User: The target is a putative XRE family transcriptional regulator from Brevibacillus borstelensis.

Target sequence: MLVWMLRKVMAERGIWTGAALARLLKEKAGYSLSAASISALLTGQPKQMKADTLDALCTALECTPSDLWVHTPPKQKEGA

Starting nanobody, numbered sequentially: QVQLVESGGGLVQAGGSLRLSCAASGFTEDDYDDYWYRQAPGKEREWVAAIDVGSTWIEYADSVKGRFTISRDNAKNTVYLQMNSLKPEDTAVYYCYVAGRGEYWGQGTQVTVSA

Folding the sequences together gives this model.
């Protein structure tokens, strides 16, 4: 299972809003992301994205792809 | 306790106008965005417009550009959506969404545009 952690990664860096993310993307990565895309990333779970978008997010937030899209293997339940 | 209350929805003929309001109470954050979303029956929720607290980041969905205007009155903790030249395809429940350290959704207000 993949879990999208964008808001957590932003919060760890003192960033809380789509407007702030948009500024950071432009300033640090030279990347313009539409407000529709920013809104979707903040409120939902993306099912796909361009490599360039993921790269720009990692550059702007100084993180890795695995910080943003955390893979959790399926759990096997065992008796207590 | 934070509450968002939308108002201003209703029934209007195509070509008409409505002004939606989203009033926030119990809200103490100083850095946040306000969004309008809408959801038509049987469809996924769709982003409509966004504005930051300083009114320096303002964006619209392509389907509403030139017809809708988002604005805010920070003294009243209220965000507005002025909807002009309304079309039947604008018929939806409109939701206010606020995002900062916390995330909050309003209950929605119905907008119905008749042909």
């Amino acid at each position: 299972m993949l879990v999208w952690m964008l808001r957590k990664v932003m919060a760890e860096r003192g960033i809380w809003t789509g407007a702030a993310l948009a500024r950071l993307l432009k300033e640090k990565a030279g990347y313009s992301l539409s407000a529709a895309s920013i809104s979707a990333l903040l409120t939902g779970q993306p099912k796909q994205m361009k490599a360039d978008t993921l790269d720009a997010l990692c550059t702007a937030l100084e993180c890795t792809p695995s910080d943003l899209w955390v893979h959790t293997p399926p759990k096997q339940k065992e008796g207590a | 306790q934070v509450q968002l209350v939308e108002s201003g929805g209703g029934l209007v003929q195509a070509g008409g106008s409505l002004r939606l309001s989203c009033a926030a109470s119990g809200f103490t954050e100083d850095d946040y965005d306000d969004y309008w979303y809408r959801q038509a029956p049987g469809k996924e929720r769709e982003w409509v417009a966004a504005i930051d607290v300083g009114s320096t980041w303002i964006e619209y969905a392509d389907s509403v550009k030139g017809r809708f205007t988002i604005s805010r009155d920070n003294a009243k903790n209220t965000v507005y959506l002025q909807m002009n030249s309304l079309k039947p395809e604008d018929t939806a429940v409109y939701y206010c969404y606020v995002a900062g350290r916390g995330e909050y959704w309003g209950q929605g207000t119905q907008v119905t545009v008749s042909a």

All structures and effects on binding here come from modelling and a computed interface score, not from measurements.

The first mutant is Y32->R + D33->V + Y35->W, in CDR1. Y32 grazes target T17, D33 rests on T17 and hydrogen-bonds to the target backbone at G18 and A19, and Y35 lies against target S39. What happens?

Model: It is inferior by the score, so the starting design stays. No reliable pose emerges. Valine cannot make aspartate's side-chain hydrogen bonds, though any of the substitutions could be responsible.

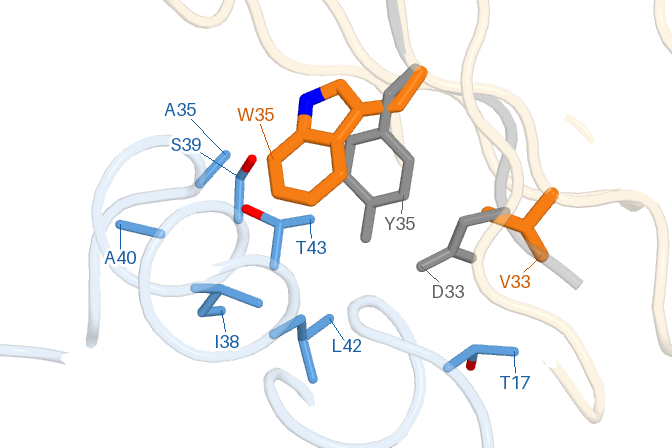
Y35->W + D33->V overlaid on the earlier pose near target T17 and S39, with old side chains gray, new ones orange and target residues blue. Only one of the repeated predictions is pictured each time, with dashes for its possible hydrogen bonds; a bond that most other predictions lack is treated as absent in the text.

User: What about Y97->W + E103->Q in CDR3? Y97 contacts target T43, and E103 forms a salt bridge with target R7.

Model: The modelled interface improves, making this the best design so far. W97 reaches target L42 as well as T43, while Q103 touches R7 without the salt bridge. The larger ring may bury more nonpolar surface, but neither substitution is tested alone.

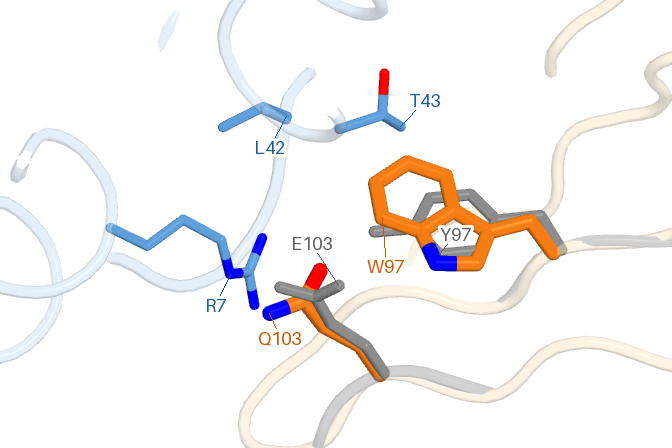
Y97->W + E103->Q with target R7, L42 and T43.

User: From there, Y32->F + D33->L + G100->T? Y32 and D33 sit by target T17, and the G100 backbone hydrogen-bonds to target R7.

Model: This is predicted to impair binding and is dropped. Its placement is uncertain, so losing D33's hydrogen bonds or glycine's flexibility are only possible causes.

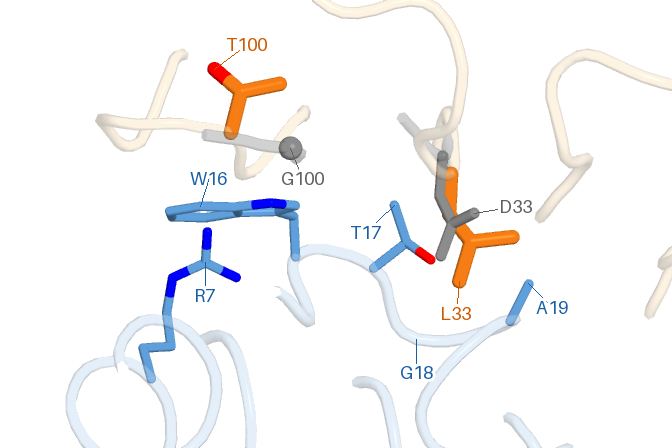
D33->L + G100->T overlaid on the earlier pose, near target R7 and W16 through A19.

User: And D31->W + G102->F? D31 brushes target W16 and T17, while G102 has no stable contact.

Model: The pair is predicted to be strongly deleterious. There is no dependable pose, and the sparse original contacts do not explain the loss.

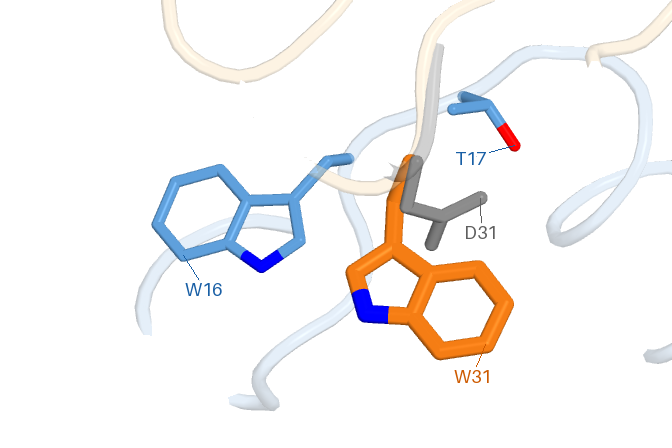
D31->W beside target W16 and T17.

User: How does Y32->W + D33->E + R101->S fare? It changes both residues by target T17, plus R101, which leans on target W16.

Model: It is far inferior by the score and cannot be placed reliably. Glutamate keeps the charge but may be too long for D33's hydrogen bonds, although the other substitutions cloud that reading.

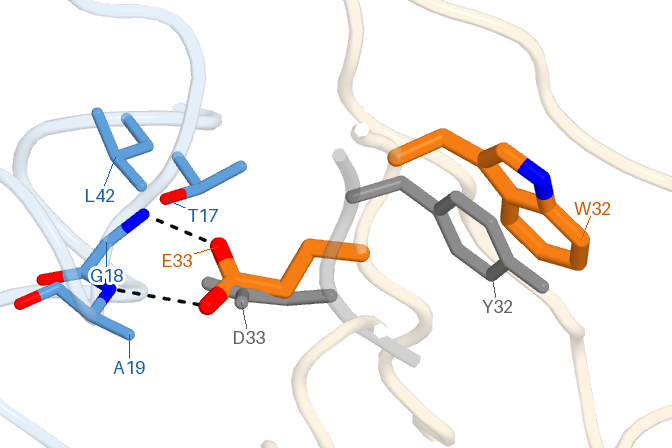
D33->E + Y32->W with target T17, G18, A19 and L42.

User: What does Y35->I do alone, replacing the ring against target S39?

Model: The modelled interface deteriorates, so the mutant is set aside. I35 only grazes S39, suggesting that nothing in this background makes up for the lost packing.

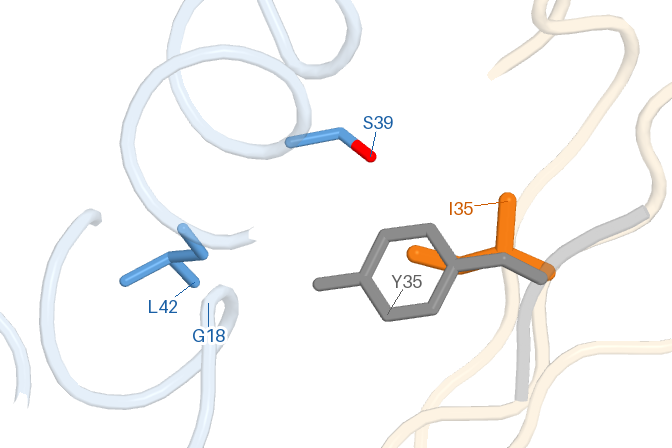
Y35->I with target G18, S39 and L42.

User: And D33->Q, at the residue bonded to the backbone of target G18 and A19?

Model: It is predicted to impair binding severely, leaving no trustworthy pose. Those target residues begin a helix, where exposed backbone NH groups suit a short, negatively charged side chain. Glutamine, longer and neutral, probably fits poorly.

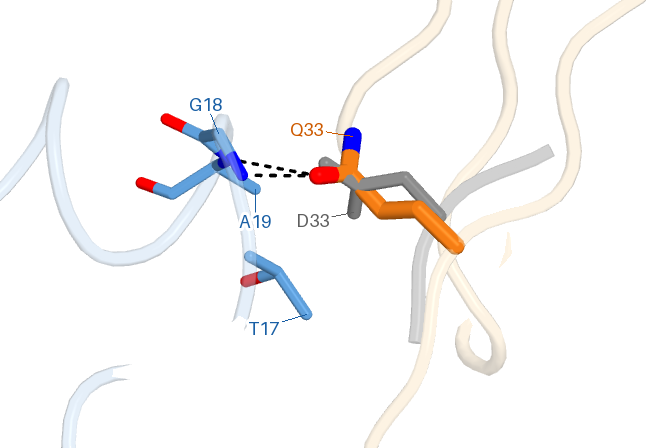
D33->Q with target T17, G18 and A19.

User: Next is W57->F + W97->Y + R101->A. W57 covers target G18, A19 and A35, W97 meets target L42 and T43, and R101 meets target W16.

Model: The modelled interface deteriorates sharply, with no clear binding position. Shrinking these side chains together plausibly removes too much packing.

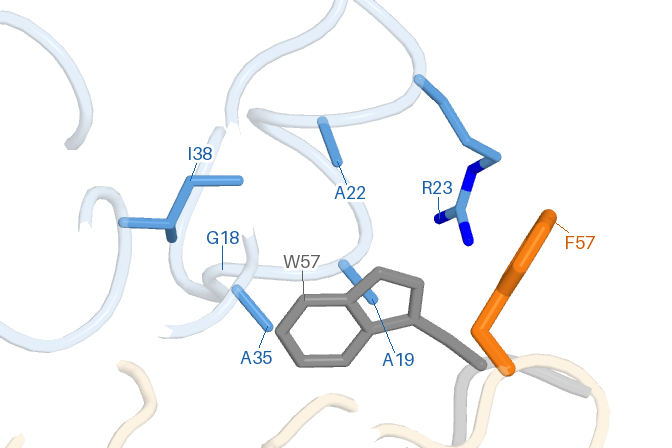
W57->F overlaid on the earlier pose, near target G18, A19, A22, A35 and I38.

User: What of D33->V + D52->Y + W97->K? D33 bonds to the target backbone, D52 touches target A19, and W97 lies on target L42 and T43.

Model: This is predicted to be highly deleterious. The pose is unresolved, but removing D33's carboxylate and putting a charge near L42 could both be costly.

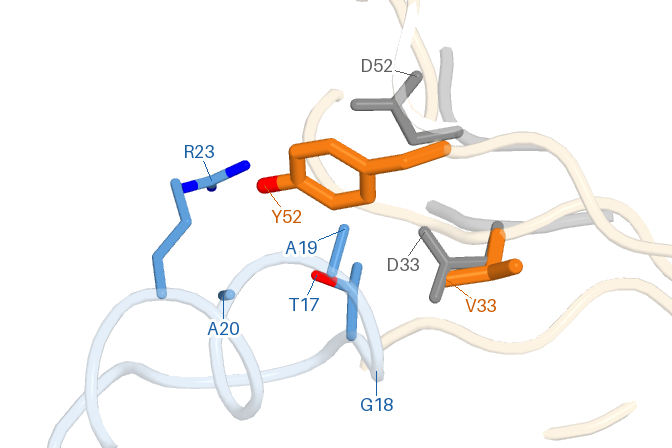
D33->V + D52->Y overlaid on the earlier pose, near target T17, G18, A19 and R23.

User: How about D34->T + Y35->I + A99->V? D34 has no lasting contact, Y35 meets target S39, and A99 skims target W16 and T17.

Model: It is superior by the score and becomes the best design so far. T34 still has no stable contact, I35 grazes S39, and V99 lightly touches target R7, W16 and T17.

Elsewhere, binder W47 replaces binder Y37 in hydrogen-bonding to S39, W57 reaches target I38, and E59 bonds to the backbone of target A35, while Q103 leaves target R7. The binder seems to settle differently. Since Y35->I alone is inferior, the gain presumably needs one or both of its companions.

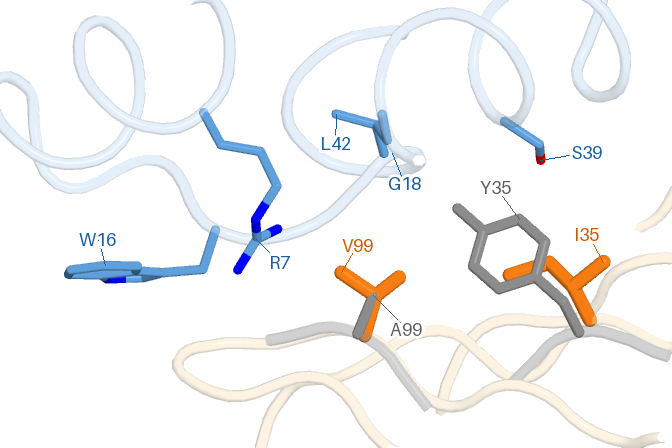
A99->V + Y35->I with target R7, W16, S39 and L42.

User: On that design, T56->D + G102->S? T56 makes no consistent contact, and G102 now brushes target R7.

Model: The pair is predicted to be neutral and is not kept. Neither new residue steadily engages the target, which may explain the indifference.

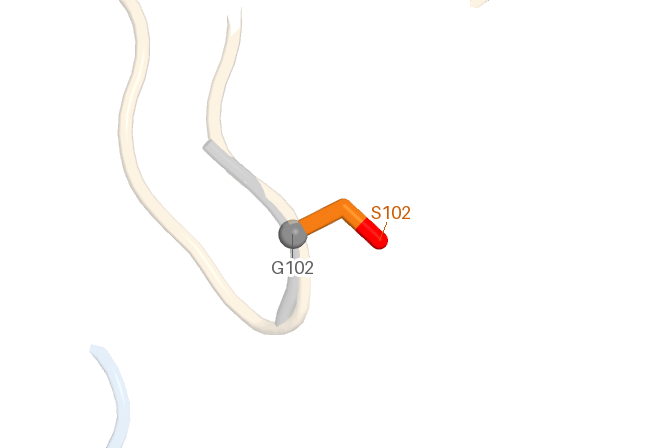
G102->S, with no target residue near enough to draw.

User: What about D33->Y? D33 now lies against target T17 and G18, retaining its hydrogen bonds.

Model: By the score it is far inferior, and no convincing pose is found. A bulky ring probably cannot replace a small carboxylate at the start of the helix.

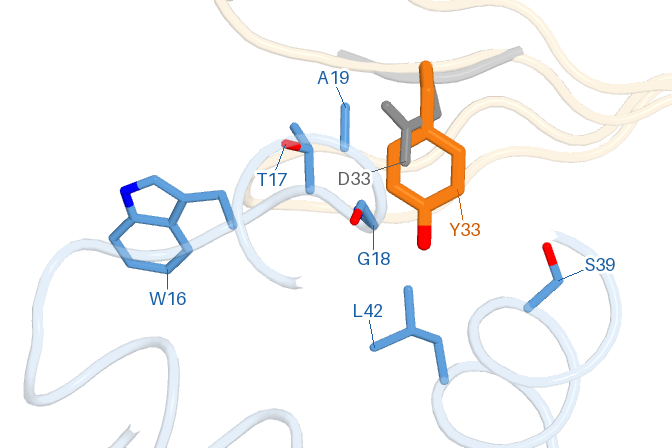
D33->Y overlaid on the earlier pose, near target W16 through A19.

User: And I35->P + V99->Y + G102->W? All make light contacts: I35 with target S39, V99 with target R7, W16 and T17, and G102 with R7.

Model: These are predicted to impair binding greatly. Without a reliable pose, backbone distortion by proline and crowding by the rings remain guesses.

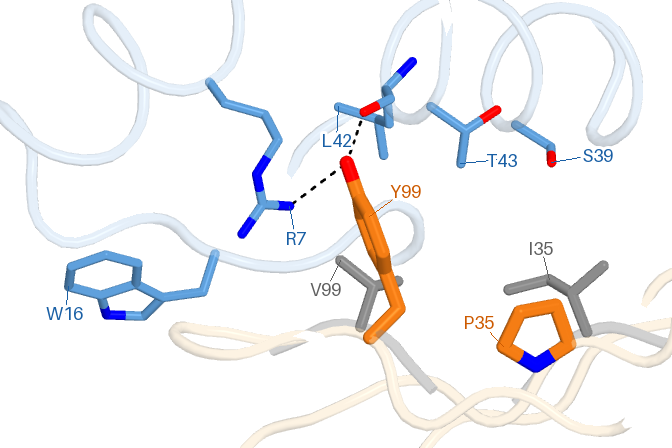
V99->Y + I35->P with target R7, W16, S39, L42 and T43.

User: Then D33->N + I35->H + G100->Y? D33 bonds to target G18 and A19, I35 skims target S39, and G100 bonds to target R7.

Model: The combination is predicted to be strongly deleterious, with no settled pose. Asparagine keeps aspartate's size without its charge, which may matter, but its effect is not isolated.

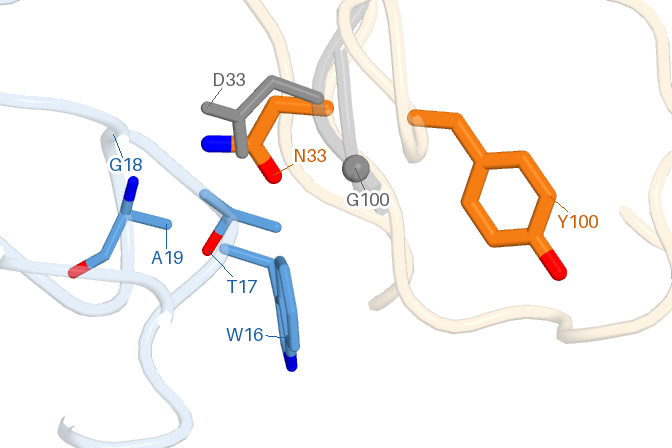
D33->N + G100->Y overlaid on the earlier pose, near target W16 through A19.

User: What does V53->Y do in CDR2? V53 has no stable target contact.

Model: It is predicted to improve binding, giving a new best design so far. Y53 has no stable contact either, so the contacts leave the gain unexplained.

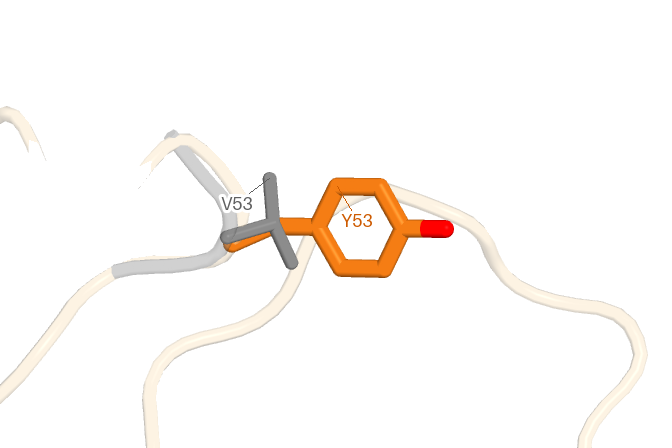
V53->Y, with no target residue near enough to draw.

User: From there, I35->Y + W57->F + V99->L? I35 grazes target S39, W57 covers target G18, A19, A22, A35 and I38, and V99 brushes target R7, W16, T17 and L42.

Model: The modelled interface deteriorates greatly. Y35 packs against S39 and L99 against R7, T17 and L42, but F57 loses G18 and I38, and the S39 hydrogen bond returns from binder W47 to Y37. This may partly undo the earlier resettling, though no single substitution can be blamed.

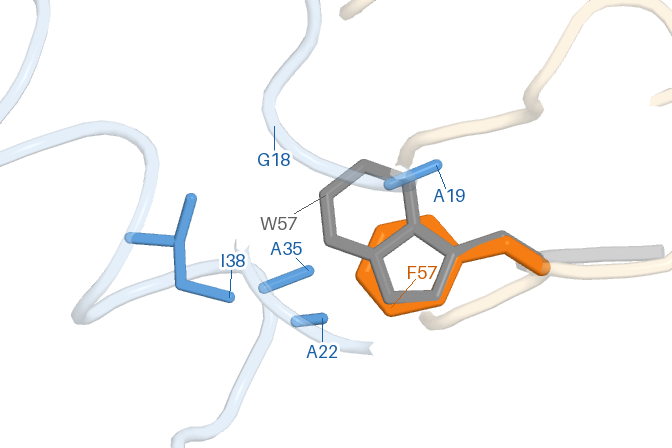
W57->F with target G18, A19, A22, A35 and I38.

User: Which design is best overall?

Model: The one carrying D34->T + Y35->I + V53->Y + Y97->W + A99->V + E103->Q, which is far superior to the start by the score. Its interface is predicted with moderate confidence.

Final sequence: QVQLVESGGGLVQAGGSLRLSCAASGFTEDDYDTIWYRQAPGKEREWVAAIDYGSTWIEYADSVKGRFTISRDNAKNTVYLQMNSLKPEDTAVYYCWVVGRGQYWGQGTQVTVSA

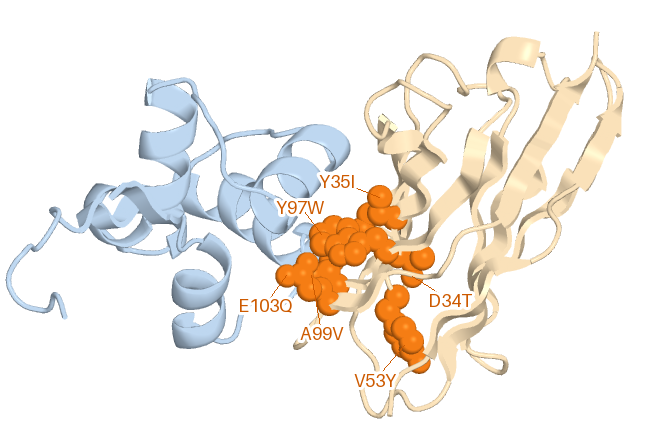
The final complex, with the target pale blue, the binder pale orange and substituted side chains as orange spheres.

User: What does this target want from a binder?

Model: The predictions most clearly favor aspartate at binder position 33, accepting hydrogen bonds from the target backbone at G18 and A19. They also favor broad aromatic side chains against the helices: W57 over target G18, A19, A22, A35 and I38, W97 on target S39, L42 and T43, and framework W47 on target A35 and A36, with a hydrogen bond to S39.

Around these, D52 meets target A19, E59 meets target S34 and A35, the G100 backbone bonds to target R7, and R101 lies on target W16. T34, I35 and V99 are favored as a set, and Y53 despite lacking steady contact.

The predictions argue against replacing D33. They also disfavor shrinking W57 or adding bulky rings at binder positions 99, 100 and 102, though that evidence comes only from combined substitutions.